Antibody side chains on a helical surface of FliS

The surface covered by this antibody Fv lay on the flagellar secretion chaperone FliS, across several helices and their adjoining loops. The helices offered mostly nonpolar side chains, while the loops added charged groups and exposed backbone.

Target sequence: MLNNEAYGNYHAVNLDAQTARATPVELVLVLTDGLLEELARARGHIVGKRYEQKAISLDKCTQIINGLSSSLDFDNGGEVVVNLARLYDYCVARLYTAGIKLDPTLIDEVTTLMTTIKRGWVGVQANNA

Starting antibody: VH: QVQLVQSGAEVKKPGSSVKVSCKASGYTSGILFLSWVRQAPGQGLEYLGIIISLLDKTNYNEKFKGRVTITADKSTSTAYMELSSLRSEDTAVYYCARLLGLLGLSSSSSNVWGQGTMVTVSS VL: DVVMTQSPLSLPVTLGQPASISCRSSQSLLLGGDINYLYWFQQRPGQSPRRLIYKASNRSSGVPDRFSGSGSGTDFTLKISRVEAEDVGVYYCMQAYSFPVTFGQGTKLEIK

Here is the predicted structure of the unmutated complex.
Amino acid sequence: MLNNEAYGNYHAVNLDAQTARATPVELVLVLTDGLLEELARARGHIVGKRYEQKAISLDKCTQIINGLSSSLDFDNGGEVVVNLARLYDYCVARLYTAGIKLDPTLIDEVTTLMTTIKRGWVGVQANNA
Amino acid sequence: QVQLVQSGAEVKKPGSSVKVSCKASGYTSGILFLSWVRQAPGQGLEYLGIIISLLDKTNYNEKFKGRVTITADKSTSTAYMELSSLRSEDTAVYYCARLLGLLGLSSSSSNVWGQGTMVTVSS
Amino acid sequence: DVVMTQSPLSLPVTLGQPASISCRSSQSLLLGGDINYLYWFQQRPGQSPRRLIYKASNRSSGVPDRFSGSGSGTDFTLKISRVEAEDVGVYYCMQAYSFPVTFGQGTKLEIK
């Protein structure tokens, strides 16, 4: 749990944002929902001992997280962007460990982190916060 | 970084379909927000839709819903736009483009357009 | 759909003089009081469009500093401080605030 500060800063910034059906917000939400679905699949594959399918699902999770990270604008995003990048790196490392140790609780940790990030984006979209 | 190379020009008859390809290179994550835009001769730009390649998720401009299909082949890093039931007013240059990034976080260097594919619809 | 209205549609400019292009949207493009999802593109004759400005005021890499964008909400402006011969082409504003993405009609810049 290396970067609760980055998470907190991200959440605070998004709570101040006006809700809209902005296309970039929709793209972030689509990617984040895709990630949450794949995390659930990877967790089920660990529990069900379906290790080839677990590896496929965790790889897809990592690809989605790297996509979210690679889209960050470090030049103009300030502290929030840096904190998000650190959080994404943390999540990738936890998923790697989850795959090696076959530990679904590490999947749950990443799921919780990404769910909270999603709620920040939904708050931006759903109300004028 | 990202380079987009499109298939060559096509001449089509009304009522037929066209499928334009767009091969992407230089992306590292496997996720590409690939948009399709067209430009009729002497006219402005018109947005067709977008695909999120890794998720195979699409969204289409309602004007073209039912006629346009955007797909991707992950193994070849190629996206496709197929337009059916062609009419003469579909004569245009069709572009694939990376127009959009994520909210507020779009890269300053993320904009790339293919070279365009001329589609001519004539009897 | 968000309607994007450019003015003027034709812009003859004397070489070396400033140019200004207006873009107005039918709804606000401002998210969270912070980010305007408004973009400017240049299309030179016979070429694909290229992005000049993203998020209303940020210059894309490789774009000369004589290009600047300003404005917020519904009213936006692209300025060229000193027009050069290579600036001939059509300029489009684009909004990415609401799907579908929409473009202005274009402003054709010519050297007179």
């Amino acid at each position: 749990m290396l970067n609760n500060e980055a998470y907190g800063n991200y959440h605070a910034v998004n709570l101040d944002a006006q809700t809209a059906r902005a296309t970039p917000v929709e793209l972030v939400l689509v990617l984040t929902d895709g990630l949450l679905e794949e995390l659930a699949r990877a967790r089920g594959h660990i529990v069900g001992k379906r290790y080839e399918q677990k590896a496929i699902s965790l790889d897809k999770c990592t690809q989605i997280i790297n996509g979210l990270s690679s889209s960050l604008d470090f030049d103009n995003g300030g502290e929030v962007v840096v904190n998000l990048a650190r959080l994404y790196d943390y999540c990738v490392a936890r998923l790697y460990t989850a795959g090696i140790k076959l530990d679904p609780t590490l999947i749950d940790e990443v799921t919780t982190l990404m769910t909270t990030i999603k709620r920040g984006w939904v708050g931006v979209q759903a109300n004028n916060a | 970084q990202v380079q987009l190379v499109q298939s060559g020009a096509e001449v089509k008859k009304p009522g037929s379909s066209v499928k334009v390809s767009c091969k992407a290179s230089g992306y590292t994550s496997g996720i590409l927000f690939l948009s399709w835009v067209r430009q009729a001769p002497g006219q402005g730009l018109e947005y067709l839709g977008i695909i999120i390649s890794l998720l195979d998720k699409t969204n289409y401009n309602e004007k073209f819903k039912g006629r346009v299909t955007i797909t991707a082949d992950k193994s070849t890093s190629t996206a496709y736009m197929e337009l059916s039931s062609l009419r003469s007013e579909d004569t245009a240059v069709y572009y694939c483009a990376r127009l959009l990034g994520l909210l507020g976080l779009s890269s300053s260097s993320s904009n790339v357009w293919g070279q365009g594919t001329m589609v001519t619809v004539s009897s | 759909d968000v309607v994007m209205t450019q003015s003027p549609l034709s812009l003859p400019v004397t070489l070396g003089q400033p140019a200004s292009i207006s873009c107005r949207s039918s709804q606000s493009l401002l998210l969270g009081g912070d980010i305007n999802y408004l973009y400017w593109f240049q299309q030179r004759p016979g070429q694909s469009p290229r992005r000049l400005i993203y998020k209303a005021s940020n210059r894309s890499s490789g774009v000369p500093d004589r290009f600047s964008g300003s404005g917020s909400g519904t009213d936006f402006t692209l300025k060229i401080s000193r027009v050069e011969a290579e600036d001939v082409g059509v300029y489009y504003c684009m909004q990415a605030y609401s799907f579908p993405v929409t473009f202005g009609q274009g402003t054709k810049l010519e050297i007179k």

Antibody residues are marked HC for heavy chain or LC for light chain, and unmarked residues belong to FliS. Numbering is sequential along each chain. All structures and binding effects were computed rather than measured, and they may be mistaken.

In the starting design, the first baseline, the heavy-chain loops gathered around Leu27, Val30, Leu31 and Ile64, with CDR-H3 reaching to Trp121. The light chain met Thr23, Pro24, Asp73, Asn76 and Val124.

What the HC Leu105→Ser/LC Tyr97→Leu/LC Phe99→Gln variant did to predicted binding, relative to the baseline, was reduce it sharply. HC Leu105 had rested against Leu72 and Trp121 and made a backbone hydrogen bond with Asp73. LC Tyr97 had bonded similarly with Thr23, while LC Phe99 only grazed Arg21. The variant could not be placed reliably, so lost nonpolar packing was just one possible cause.

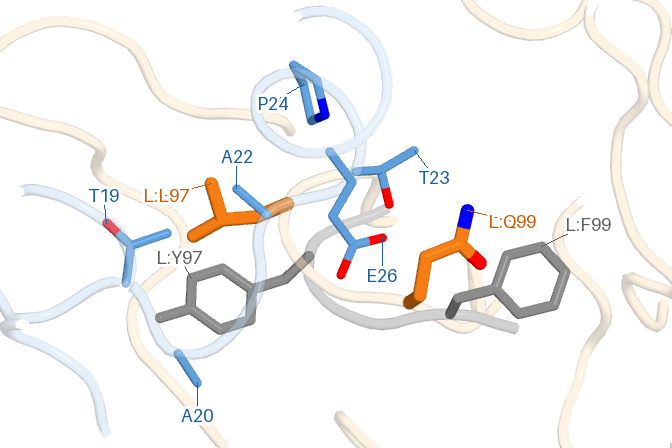
LC Tyr97→Leu/LC Phe99→Gln near Ala22, Thr23 and Glu26, with old side chains gray, new ones orange and target residues blue. The close-ups each come from a single predicted structure, whose polar contacts are dashed; only those that persist from model to model count as bonds in the text.

Under HC Gly104→Phe/HC Leu105→Asp/HC Ser108→Lys/LC Gly32→Asn, modelled affinity for the target went up. HC Gly104 had lacked a lasting contact, whereas the phenylalanine settled against Val80, Val81, Leu84 and Trp121 and took over the backbone bond with Asp73. HC Asp105 gave up the leucine's packing, and HC Lys108 found no stable partner. LC Asn32 newly met Val124 and hydrogen-bonded to Asn128. Covering a hydrophobic patch with an aromatic ring plausibly helped, although no replacement was tested alone. This variant became the baseline.

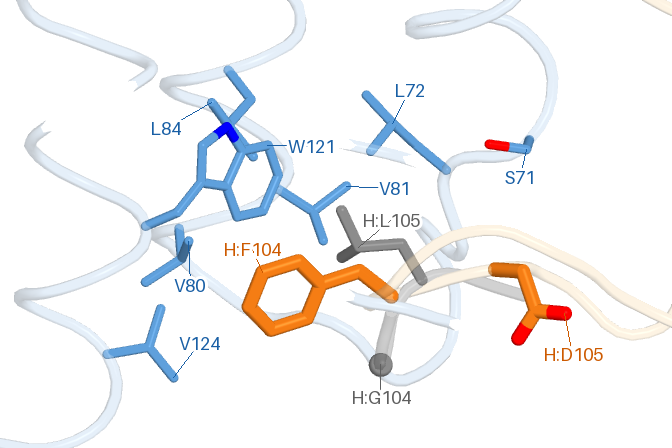
HC Gly104→Phe/HC Leu105→Asp beside Val80, Val81, Leu84 and Trp121.

Predicted affinity for the HC Leu54→Asp/HC Phe104→Ile/HC Lys108→Arg/LC Leu31→Tyr variant fell steeply. HC Leu54 had lain against Gln63 and Ile64, HC Phe104 on its hydrophobic patch, and LC Leu31 against Thr19. No dependable arrangement emerged, but a charge beside Ile64 and the missing ring were both reasonable suspects.

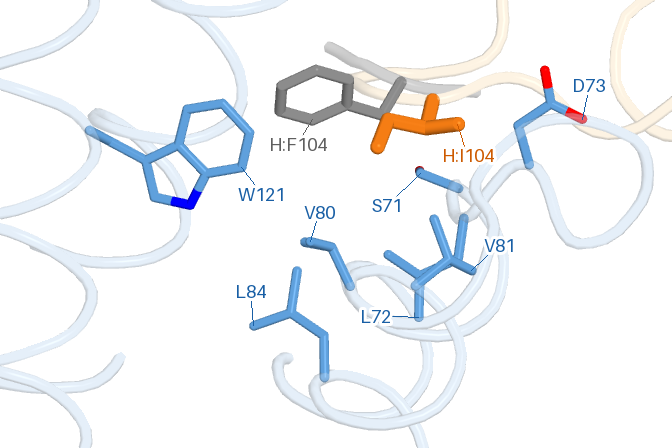
HC Phe104→Ile with Val80, Val81, Leu84 and Trp121.

Basically, LC Asp34→Glu/LC Ser98→Met left computed binding about where it was. Neither acidic residue held on to FliS. The serine had only brushed Arg21 and Thr23, whereas the methionine leaned on Arg21 and formed a backbone hydrogen bond to Thr23. Neighboring LC Phe99 also gained packing on Thr23, Glu26 and Leu27. These added contacts brought no clear benefit, and the baseline was kept.

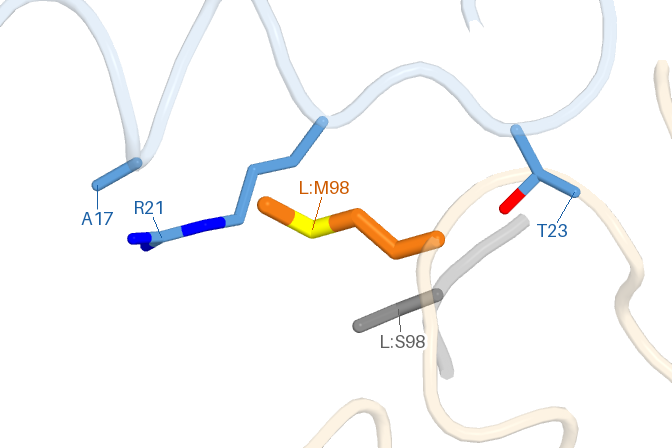
LC Ser98→Met near Ala17, Arg21 and Thr23.

What HC Leu54→Arg/HC Gly101→Phe/HC Leu102→Val/LC Gly33→Lys did to expected binding was weaken it greatly. HC Leu102 had nestled among Leu27, Val28, Leu31, Leu68 and Ser71, while both glycines had scarcely met FliS. Valine may have been too short, phenylalanine too bulky beside Pro24, or arginine unsuited to Ile64. Without a trustworthy model of the complex, these remained guesses.

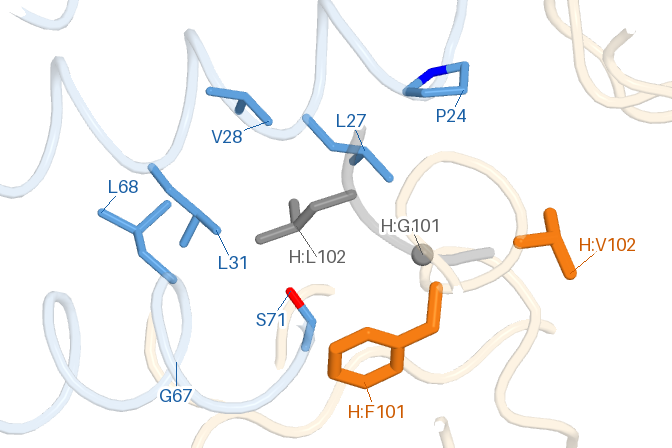
HC Gly101→Phe/HC Leu102→Val overlaid on the baseline pose near Pro24, Leu27, Val28 and Leu31.

Under HC Leu100→Asp/LC Tyr54→Gly, predicted affinity dropped far below the baseline. The leucine had covered Thr23 and Leu27, and the tyrosine, a framework residue, had hydrogen-bonded to Asp73 and Asn76. The new contacts were uncertain, but a carboxylate is costly to bury against leucine, and glycine has no side chain to offer polar partners.

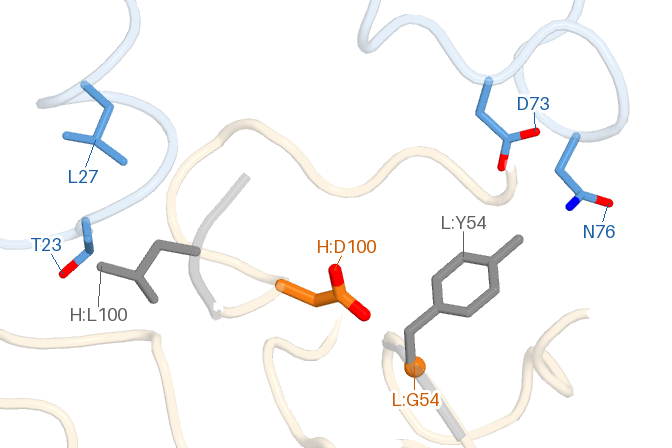
HC Leu100→Asp/LC Tyr54→Gly overlaid on the baseline pose with Thr23, Leu27, Asp73 and Asn76.

Computed affinity for the HC Gly101→Leu/HC Phe104→Gly variant went down heavily. It added bulk where glycine had skimmed Pro24 and Leu27, and removed the ring that had covered Val81, Leu84 and Trp121. No convincing bound structure resulted. With HC Leu105 already gone, the loop may have had too little left to cover that patch.

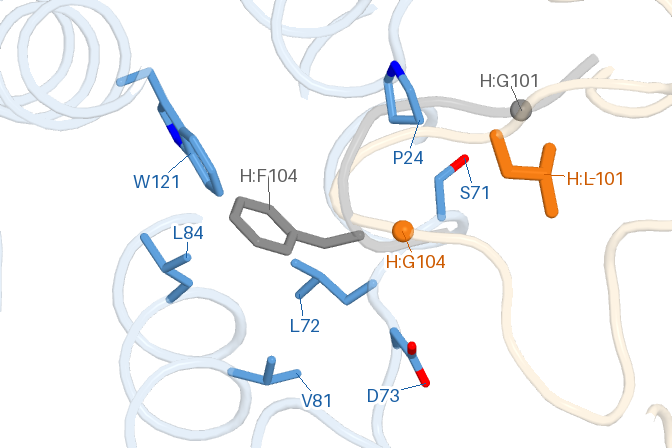
HC Gly101→Leu/HC Phe104→Gly near Pro24, Val81, Leu84 and Trp121.

Basically, HC Ile31→Gln/HC Ile50→Phe/HC Leu103→Trp/LC Ser98→Gln pushed predicted binding far downward. HC Ile31 had sat against Gly67 and HC Leu103 against Trp121, while the other two positions made only glancing contact. The variant's placement was unresolved. Crowding by the larger rings, or a polar amide over Gly67, could have contributed.

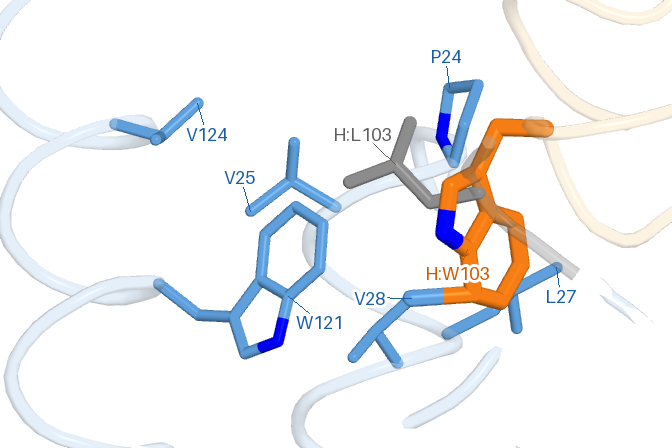
HC Leu103→Trp among Pro24, Val25, Trp121 and Val124.

What the HC Phe104→Ile/HC Ser106→Gly/LC Tyr97→Arg variant did to modelled binding was cut it severely. HC Ser106 had contacted Asp73 and bonded with the backbone of Ser71, and LC Tyr97 had bonded with that of Ala22 and Thr23. Again a variant lacking the HC Phe104 ring had no reliable fit, though a looser loop or the new charge might also have mattered.

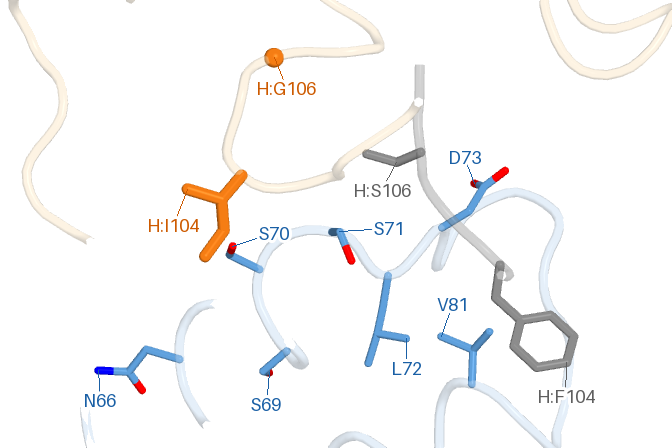
HC Phe104→Ile/HC Ser106→Gly overlaid on the baseline pose beside Ser71, Asp73 and Val81.

Under HC Gly101→Thr/HC Ser107→Gly/LC Ser98→Met, expected affinity rose. HC Thr101 only grazed Pro24 and Leu27, as glycine had, and HC position 107 still lacked a stable contact. LC Met98 reached Ala20 and made a backbone hydrogen bond to Thr23. Elsewhere, HC Leu103 gained Val124, HC Asp105 gained Ser71 and LC Phe99 gained Thr23. Since the methionine had appeared earlier without clear benefit, the heavy-chain replacements may have helped by adjusting the shape of CDR-H3. All three entered the baseline.

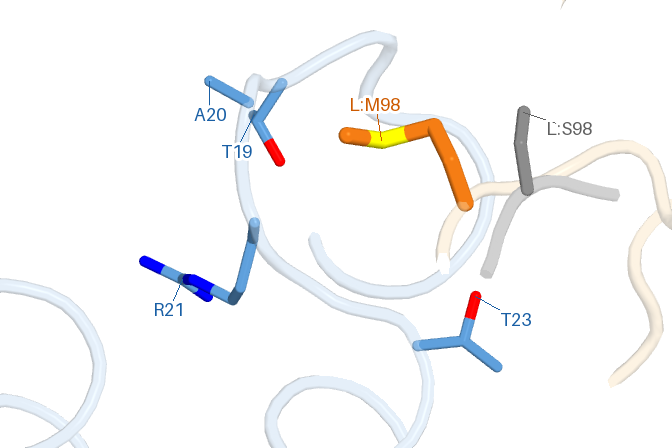
LC Ser98→Met beside Ala20, Arg21 and Thr23.

Predicted affinity for the HC Leu55→Lys/LC Tyr97→Thr variant went down sharply. The lysine kept Val30 and Gly34 and formed a salt bridge with Glu37, but lost the leucine's contacts with Leu31 and Ile64. The threonine retained backbone pairing with Thr23 but no longer covered Ala22. Apparently the new ion pair could not repay the nonpolar packing lost across the two sites.

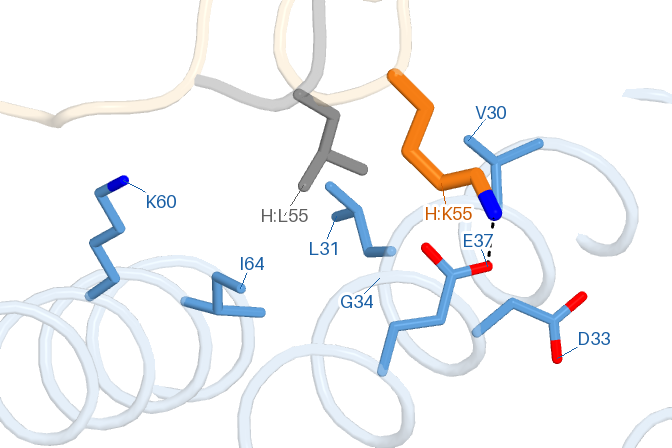
HC Leu55→Lys with Val30, Leu31, Glu37 and Ile64.

Basically, HC Phe104→Met/LC Tyr37→Ile drove computed binding steeply downward. The methionine kept the phenylalanine's partners, and the isoleucine still met Pro24, so these contacts did not explain the loss. Elsewhere, HC Leu100 left Thr23 and HC Leu103 left Val124, while LC Leu31 gained Asn128. Flat, rigid rings may have fitted more snugly than their aliphatic substitutes.

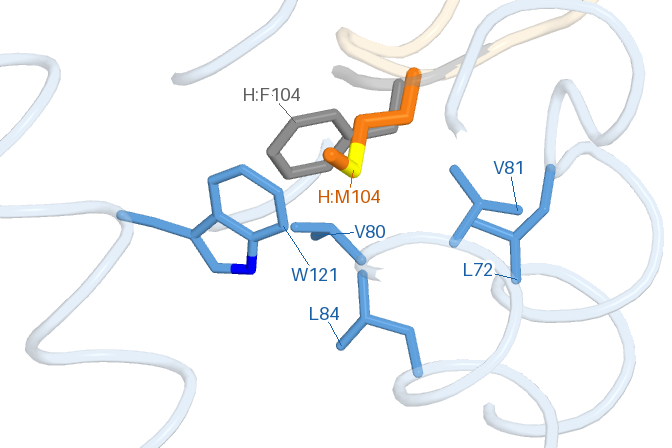
HC Phe104→Met among Val80, Val81, Leu84 and Trp121.

What HC Leu54→Arg/HC Phe104→Met/HC Asp105→Glu/LC Phe99→Tyr did to predicted binding was lower it greatly. Besides altering the ring on the Trp121 patch, it changed residues that had been well seated: HC Leu54 on Lys60, Gln63 and Ile64, HC Asp105 on Ser71, and LC Phe99 on Thr23, Glu26 and Leu27. The complex was too uncertain to read, but repulsion between arginine and Lys60 was one possibility.

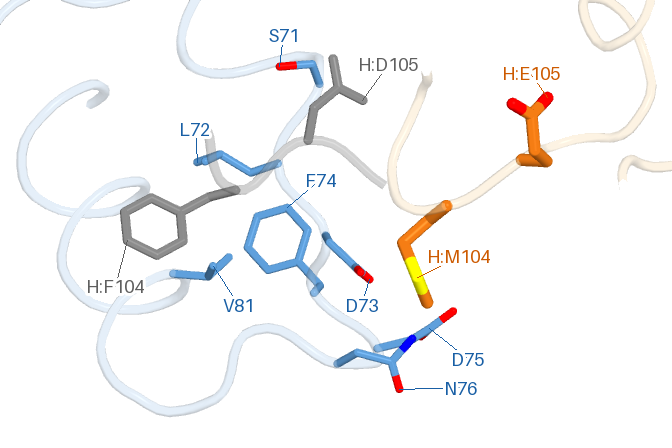
HC Phe104→Met/HC Asp105→Glu overlaid on the baseline pose near Ser71, Asp73 and Val81.

Under HC Phe33→Leu/LC Tyr97→Phe, modelled affinity went up. HC Phe33 had pressed on Leu27 and Leu31, whereas the leucine merely brushed Leu27. LC Phe97 preserved the packing on Ala22 and the backbone bonds to Thr23, suggesting that the hydroxyl was dispensable. HC Ile52 gained Leu27 and LC Leu31 gained Asn128, while HC Leu102 lost Leu68. The contacts gave no clear reason for the gain, though a smaller side chain may have let its neighbors settle. Both replacements were kept.

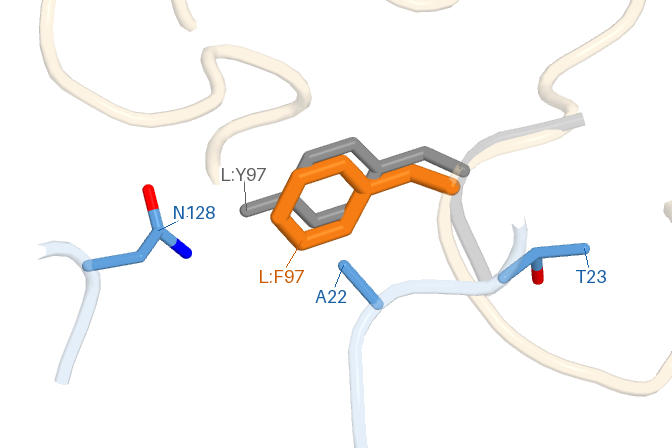
LC Tyr97→Phe with Ala22, Thr23 and Asn128.

This last variant was the best overall, with predicted binding far better than at the start. It carried HC Phe33→Leu/Gly101→Thr/Gly104→Phe/Leu105→Asp/Ser107→Gly/Ser108→Lys and LC Gly32→Asn/Tyr97→Phe/Ser98→Met. In its confidently modelled interface, HC Lys108 also formed a salt bridge with Asp75.

Final antibody: VH: QVQLVQSGAEVKKPGSSVKVSCKASGYTSGILLLSWVRQAPGQGLEYLGIIISLLDKTNYNEKFKGRVTITADKSTSTAYMELSSLRSEDTAVYYCARLLTLLFDSGKSSNVWGQGTMVTVSS VL: DVVMTQSPLSLPVTLGQPASISCRSSQSLLLNGDINYLYWFQQRPGQSPRRLIYKASNRSSGVPDRFSGSGSGTDFTLKISRVEAEDVGVYYCMQAFMFPVTFGQGTKLEIK

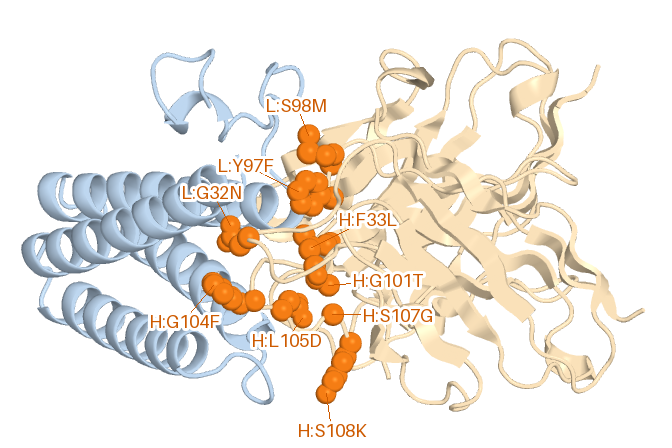
The whole final complex, with FliS pale blue, the antibody pale orange and side chains that differ from the start as orange spheres.

The predictions favored a hydrophobic center, with leucines at HC 54, 55, 100, 102 and 103 covering the helices around Leu27, Leu31, Ile64 and Trp121. They favored phenylalanine at HC 104 against Val80, Val81, Leu84 and Trp121, with its backbone bonded to Asp73. Along Ala22 to Leu27, the preferred designs held aromatic rings at LC 37, 97 and 99 and backbone hydrogen bonds to Thr23, leaving polar residues such as HC Lys108 and LC Asn32 for the rim. The changes to avoid appeared to be charges at HC 54, 55 or 100, large side chains at HC 101, and loss of the ring at HC 104 or LC 97. Because replacements always came in groups, each of these preferences remained an inference.